# Fitting a helical minibinder to a hydrolase surface

The site on 2-amino-thiazoline-4-carboxylic acid hydrolase from Pseudomonadota poses a mixed chemical problem. Its helices present nonpolar side chains beside acidic and basic ones, so a binder has to cover a greasy surface without leaving charges cut off from water or a partner. The starting design is a 65-residue minibinder that meets the site with two helices. All structures and binding outcomes here are computer predictions, not measurements.

Target sequence: MTKPKEKMGILERRRIEAEIIKPIYAAMKRHVGKEKAQAILEEAIASDAIKAGQSMAQKQKSGATLKNFAAMQYLWEADDALKVELLTSDDQRLDYNVTRCRYAEMYQAMELGEIGSILSCTRDAHFIEGYNPDIEMSRTQTIMQGAAFCNFRYHLKSNTGSEKV

Starting binder: NNDDFKFMIKQFLYSLIKALYKYMEKKKKKNDDDDDDDNDDDDDDDDDGIEKIIELILKILLAFQ

Predicted complex (target, then binder):
Amino acid sequence: MTKPKEKMGILERRRIEAEIIKPIYAAMKRHVGKEKAQAILEEAIASDAIKAGQSMAQKQKSGATLKNFAAMQYLWEADDALKVELLTSDDQRLDYNVTRCRYAEMYQAMELGEIGSILSCTRDAHFIEGYNPDIEMSRTQTIMQGAAFCNFRYHLKSNTGSEKV
Amino acid sequence: NNDDFKFMIKQFLYSLIKALYKYMEKKKKKNDDDDDDDNDDDDDDDDDGIEKIIELILKILLAFQ
């Protein structure tokens, strides 16, 4: 029996993606300018994040609930990638702060700070849209943009339309 | 491990190529809607740059073979 496969953590996945994107983004800036290069990257990232959310929703045997979403947060935290301060977690709300983000540190070290929000932070709203569009996410500040913490706030809209709707 | 990693990278690179083509299509459609007095010769230069970027991405995809 060969050595068991180790799943690559999301932090390492983002590192490899960023290494590939770096020369591509440099070429895009030269040819279409910074603004257009970033808009094109953001469209590609958003598309992938929506698909990832949809794929994850299909894997949830008990449905794409907020509880199941909260239970998968360890994927992003792997390898000490995030320091999380949980505030509220129930069937209708998930509120937490991120007080250290190794994704942000990684992009700065790679000289990719100007697109770090596109490469990672933008994914969050698109992932939840793909996962369950009845869950709303708000976040008004990020470490990537210079704040002391990221303020993630999720809530389930469809609690008014249950079967009990 | 190699198949999962290659699949993820290829999917992202294809998404980026798709976004680049979509950008080119939007610029061409915008020009077709215009009439006389159109001085959009510069748009062809942008298309050359985007095609070079797509070629770079395709070279990277081939390197994953």
């Amino acid at each position: 029996m060969t050595k068991p496969k180790e799943k690559m953590g999301i932090l390492e996945r983002r590192r490899i993606e960023a290494e590939i994107i770096k020369p591509i983004y440099a070429a895009m800036k030269r040819h279409v300018g910074k603004e257009k290069a970033q808009a094109i990257l953001e469209e590609a990232i958003a598309s992938d994040a929506i698909k990832a959310g949809q794929s994850m929703a299909q894997k949830q045997k008990s449905g794409a609930t907020l509880k199941n979403f909260a239970a998968m947060q360890y994927l992003w935290e792997a390898d000490d990638a995030l320091k999380v301060e949980l505030l509220t977690s129930d069937d209708q709300r998930l509120d937490y702060n991120v007080t250290r983000c190794r994704y942000a540190e990684m992009y700065q070290a790679m000289e990719l700070g100007e697109i770090g929000s596109i490469l990672s932070c933008t994914r969050d709203a698109h992932f939840i849209e793909g996962y369950n569009p009845d869950i709303e996410m708000s976040r008004t500040q990020t470490i990537m943009q210079g704040a002391a913490f990221c303020n993630f706030r999720y809530h389930l809209k469809s609690n008014t339309g249950s079967e009990k709707v | 491990n190699n198949d999962d990693f290659k699949f993820m990278i290829k999917q992202f690179l294809y998404s980026l190529i798709k976004a680049l083509y979509k950008y080119m299509e939007k610029k061409k459609k915008k020009n077709d809607d215009d009439d006389d007095d159109d001085n959009d010769d510069d748009d062809d230069d942008d298309d050359d740059g985007i095609e070079k970027i797509i070629e770079l991405i395709l070279k990277i995809l081939l390197a994953f073979q």

Each step mutates the baseline, meaning the best design so far. Residues belong to the binder unless marked as the target's.

## The two helices and their target partners

Step 1 changes N to D at position 1 and I to F at position 53. N1, in a loop, has no steady partner, while I53 on helix 2 rests against target A27, M28 and H31. The variant is predicted to bind worse, and the model cannot place it reliably. The ring may fit poorly here, though the two mutations are not separated.

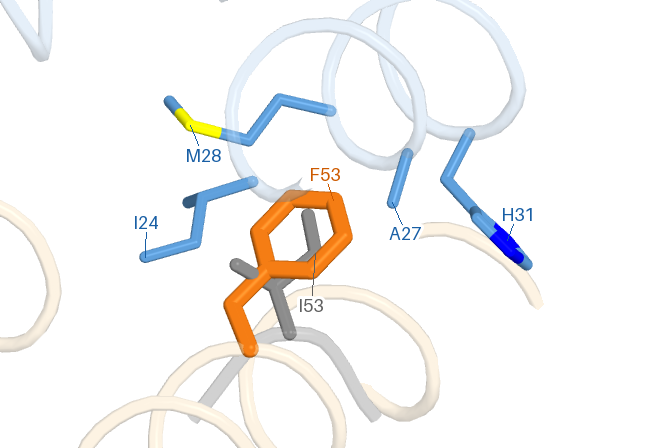
I to F at position 53, with the old side chain gray, the new one orange, and target I24, A27, M28 and H31 blue. These views use one predicted model apiece and draw its polar contacts as dashes; some don't hold up in repeat predictions, and the text doesn't count them.

Step 2 changes L to G at position 13 on helix 1, where the leucine only grazes target I20 and I24. The mutation is predicted to be damaging. No dependable complex emerges, and with so little direct contact at stake, glycine probably acts by loosening the helix or the binder's core.

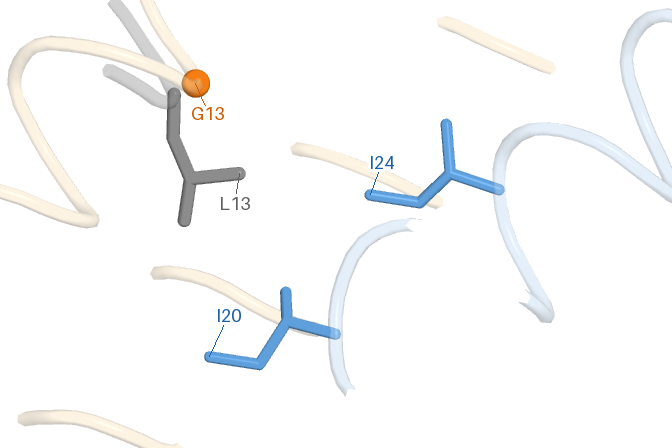
L to G at position 13, near target I20 and I24.

Step 3 changes K to W at position 22 and Y to F at position 23. K22 forms a salt bridge with target E43, while Y23 hydrogen-bonds to target K36 and leans on target I40. Predicted binding is worse, with no clear placement. The new side chains can make neither polar link, and either loss could matter.

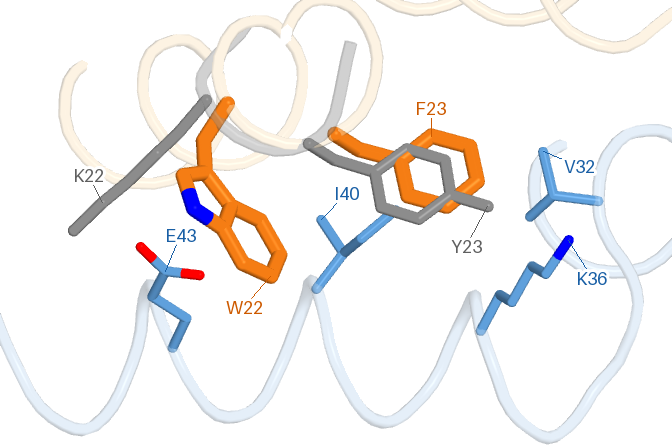
K to W at position 22 and Y to F at position 23, with target V32, K36, I40 and E43.

Step 4 changes F to I at position 12, where the ring meets target I21, A44 and I45. This is predicted to be advantageous and becomes the baseline. I12 keeps target I45, while elsewhere I9 gains target I16, K52 gains target H31, and I53 loses target A27. A smaller nonpolar side chain may let both helices settle more comfortably.

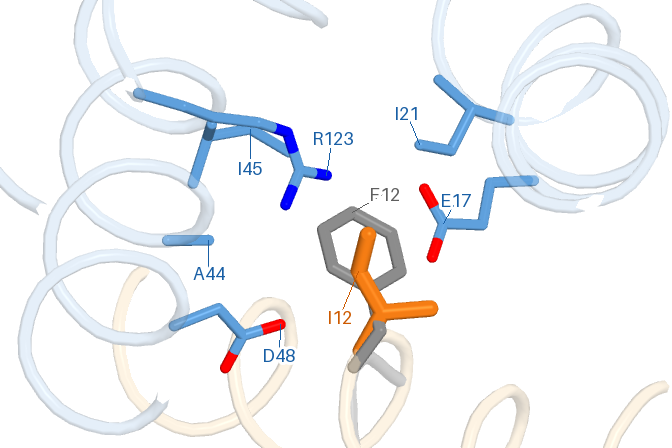
F to I at position 12, among target E17, I21, A44, I45 and D48.

Step 5 changes S to L at position 15 and I to D at position 53. S15 touches target A44 and hydrogen-bonds to target D48, and I53 lies against target M28 and H31. The pair is predicted to be severely damaging, leaving the binder's position uncertain. Burying a carboxylate is a likely cost, and losing the serine hydroxyl may add to it.

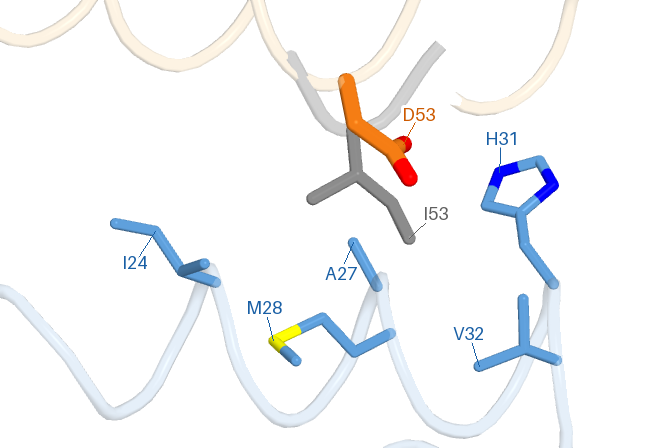
I to D at position 53, overlaid on the earlier pose beside target A27, M28 and H31.

Step 6 changes I to W at position 9 and L to W at position 16. I9 contacts target I16 and I20, and L16 nestles among target I24, M28, L41 and A44. The variant is predicted to bind far worse and has no convincing bound arrangement. One or both indole rings probably overfill the available space.

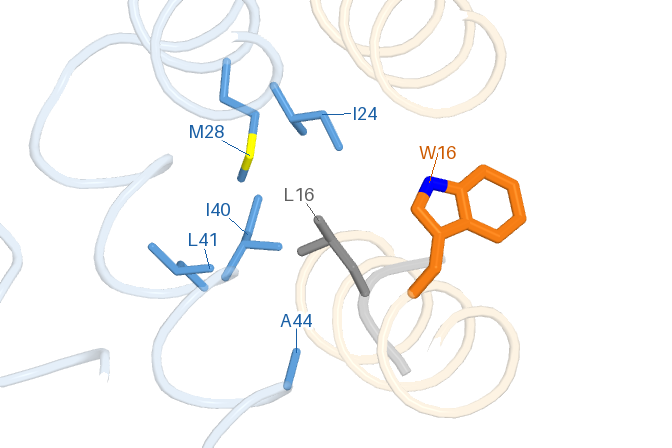
L to W at position 16, overlaid on the earlier pose among target I24, M28, L41 and A44.

## The helix ends and the first turns of helix 1

Step 7 changes M to Y at position 8 and A to Q at position 63. The methionine lies along target R13, while A63 has no lasting target contact. The design is predicted to bind better, so both mutations carry forward. Y8 still meets target R13 and Q63 finds no steady partner, which leaves the gain unexplained by contacts.

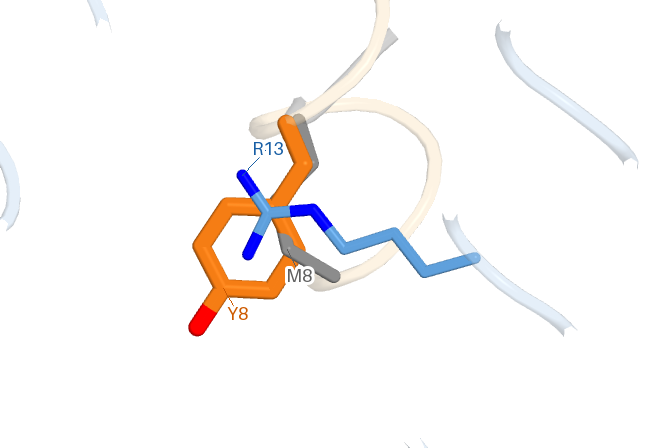
M to Y at position 8, beside target R13.

Step 8 changes I to P at position 9 and I to G at position 12. I9 covers target I16 and I20, and I12 in this baseline touches target I21 and I45. Together the mutations are predicted to be damaging. P9 retains only target I20, and G12 merely brushes target D48. L16 also loses target I24, and A19 loses target A44. Lost nonpolar surface and two poor helix formers are plausible causes.

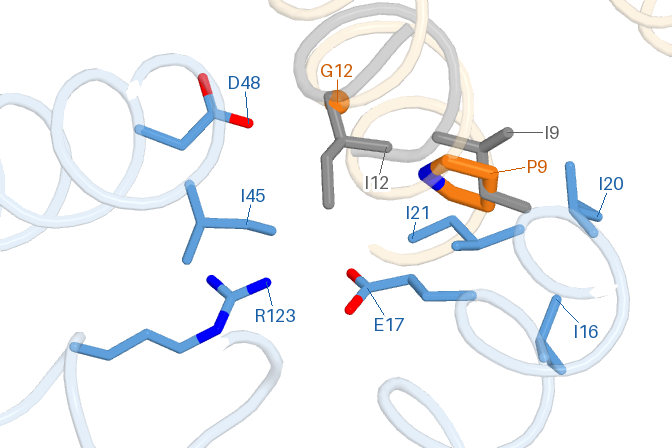
I to P at position 9 and I to G at position 12, with target I16, I20, I21, I45 and D48.

Step 9 changes D to W at position 4 and G to Y at position 49. D4 has no steady partner, and G49 on helix 2 just reaches target H31. Much worse binding is predicted, without a trustworthy placement. Tyrosine may need room that glycine does not, but such sparse contacts cannot establish the cause.

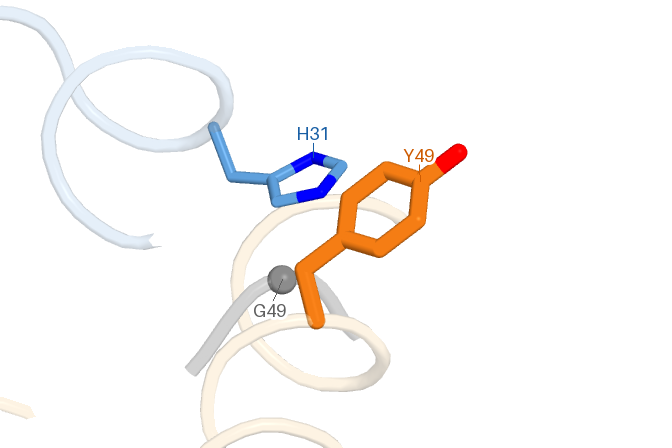
G to Y at position 49, near target H31.

## The middle of the interface

Step 10 changes L to W at position 13 and A to L at position 19. L13 touches target I20, and A19 sits against target I40, E43 and A44. The combination is predicted to be highly damaging and yields no reliable complex. Either larger side chain could wedge helix 1 away from the target.

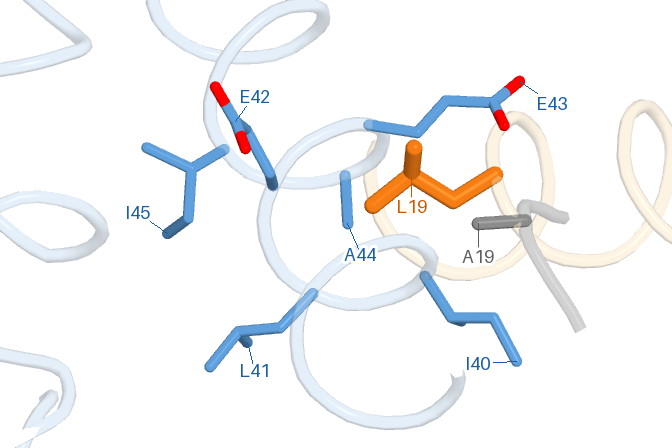
A to L at position 19, overlaid on the earlier pose near target I40, E43 and A44.

Step 11 changes Y to E at position 8 and I to G at position 53. Y8 leans on target R13, and I53 on target A27, M28 and H31. The variant is predicted to bind far worse, and its docking is unresolved. Glutamate could in principle pair with the arginine, but any such benefit may be outweighed by stripping a nonpolar contact from helix 2.

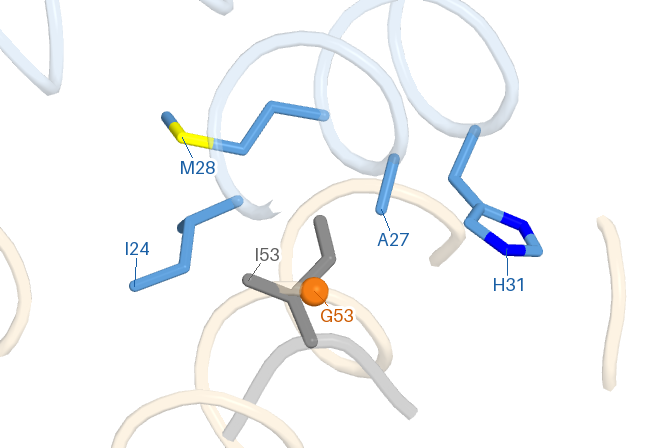
I to G at position 53, overlaid on the earlier pose beside target A27, M28 and H31.

Step 12 changes S to W at position 15 and L to F at position 16. S15 adjoins target A44, while L16 fills the space between target I24, M28, L41 and A44. Predicted binding is much worse, with no settled arrangement. Crowding by either aromatic ring is a reasonable explanation.

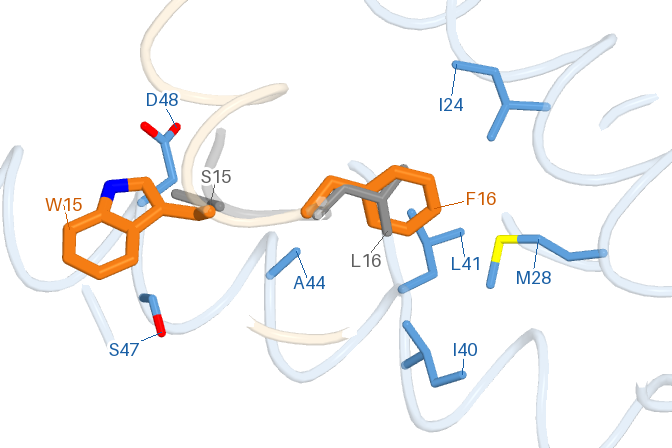
S to W at position 15 and L to F at position 16, with target I24, M28, L41, A44 and D48.

Step 13 changes only L to A at position 16, shortening the side chain within that same nonpolar cluster. This is predicted to be severely damaging, and the binder has no well-defined position. Alanine probably leaves a cavity. Together with the paired aromatic mutations, this suggests that the site suits something close to leucine in size.

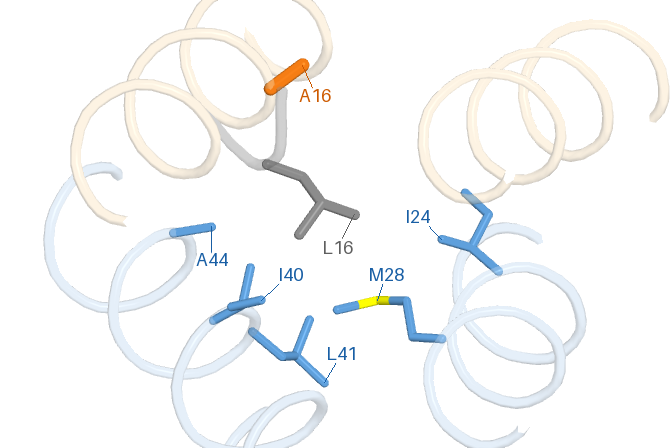
L to A at position 16, overlaid on the earlier pose among target I24, M28, L41 and A44.

## The flank around target V32, K36 and I40

Step 14 changes L to F at position 20, which contacts target I40. The mutation is predicted to be tolerated, with no real advantage, so the baseline keeps leucine. F20 adds target M28 and D46 settles against target K36, but I9 and L13 both lose target I20. The gains and losses may cancel.

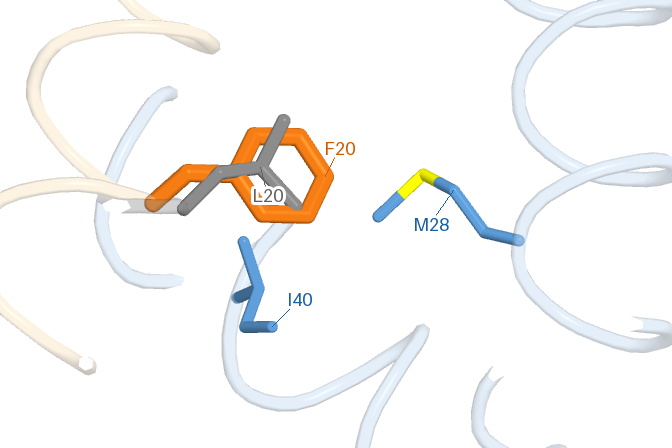
L to F at position 20, beside target M28 and I40.

Step 15 changes K to Y at position 22 and D to K at position 46. The old residues form salt bridges with target E43 and K36, respectively. The pair is predicted to bind far worse, and no credible complex results. Both bridges are forfeited, and the new lysine may also repel target K36.

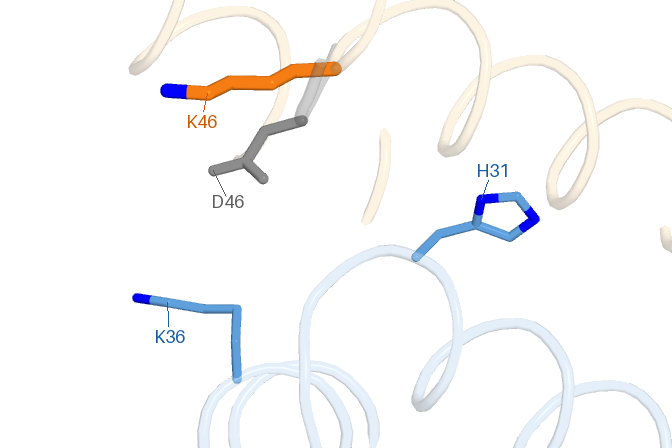
D to K at position 46, near target H31 and K36.

Step 16 changes I to K at position 50, where helix 2 rests on target V32. This single mutation is predicted to be very damaging, leaving the binding mode unclear. Lysine probably replaces a snug nonpolar contact with a charge that is costly to shield from water.

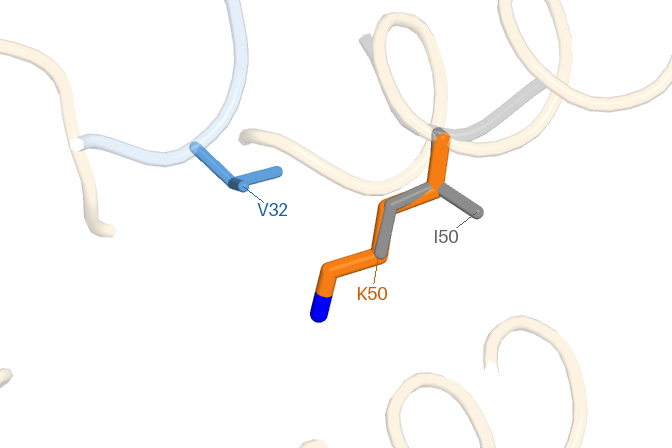
I to K at position 50, beside target V32.

## The patches around target M8 and H31

Step 17 changes Y to V at position 8 and I to L at position 53. Y8 touches only target R13, and I53 meets target A27, M28 and H31. The pair is predicted to be advantageous and enters the baseline. V8 reaches target M8, R13, I16 and E17, L53 adds target V32, and I12 gains target E17. Meanwhile L13, S15 and L16 lose target I20, A44 and L41, respectively. Both new side chains may fit their patches more closely, and neither can take sole credit.

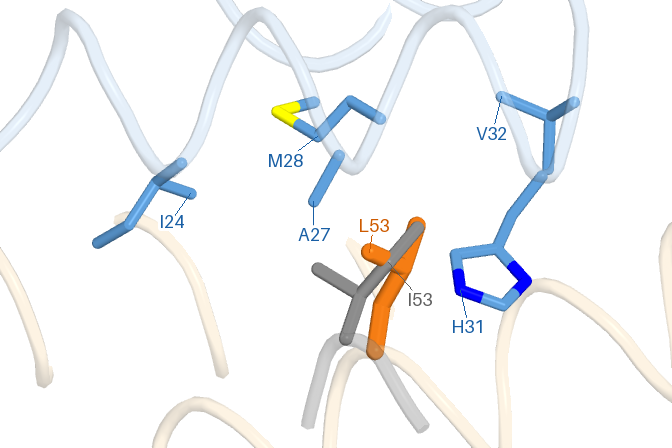
I to L at position 53, among target I24, A27, M28, H31 and V32.

Step 18 changes D to E at position 4 and D to R at position 40. D4 skims target E6 and M8, while D40 lies in a loop with no steady partner. Predicted binding is essentially unchanged, and neither mutation is kept. E4 rests on target M8 and R40 remains free, suggesting that these peripheral changes matter little.

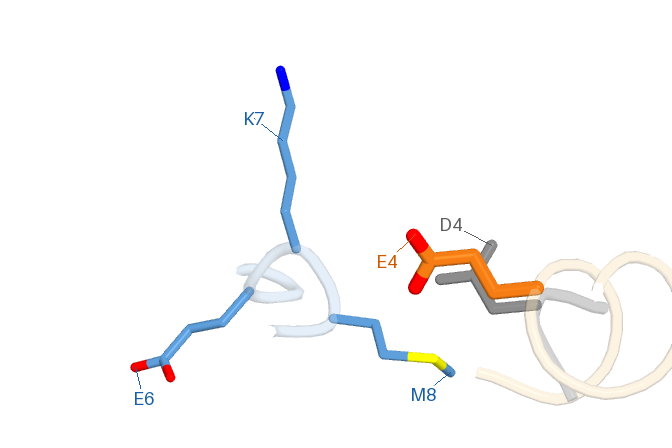
D to E at position 4, near target E6, K7 and M8.

## The interface as a whole

The best design is the baseline from step 17, which has a confidently modelled interface and is predicted to bind far better than the start. It carries M to V at position 8, F to I at position 12, I to L at position 53 and A to Q at position 63.

Final binder: NNDDFKFVIKQILYSLIKALYKYMEKKKKKNDDDDDDDNDDDDDDDDDGIEKLIELILKILLQFQ

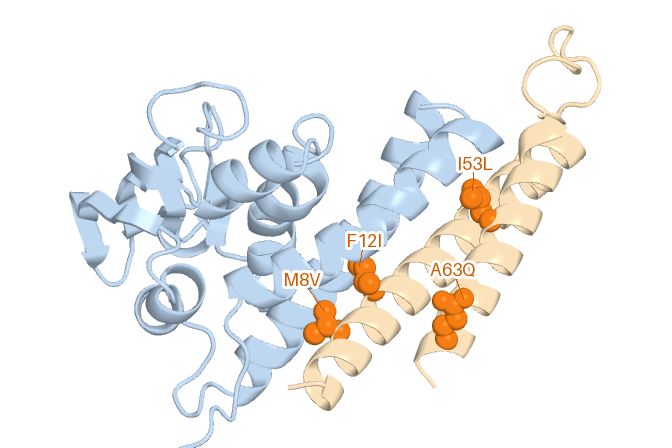
The final complex, with the target pale blue, the binder pale orange and the side chains that differ from the start as orange spheres.

The predictions favor medium-sized aliphatic side chains along the target's nonpolar surface. Single mutations give the clearest evidence: isoleucine over phenylalanine at position 12, leucine over glycine at 13, leucine over alanine at 16, and isoleucine over lysine at 50. V8 and L53 are favored as a pair, while I9, I57 and I60 cover target I16, I20 and I24. Position 20 accepts leucine or phenylalanine.

Around this core, paired mutations suggest keeping S15 and A19 small, retaining Y23, and matching target E43 with K22 and target K36 with D46. The predictions disfavor designs with bulky rings at positions 9, 15 or 16, charges at 50 or 53, or glycine or proline in place of the helices' nonpolar contact residues.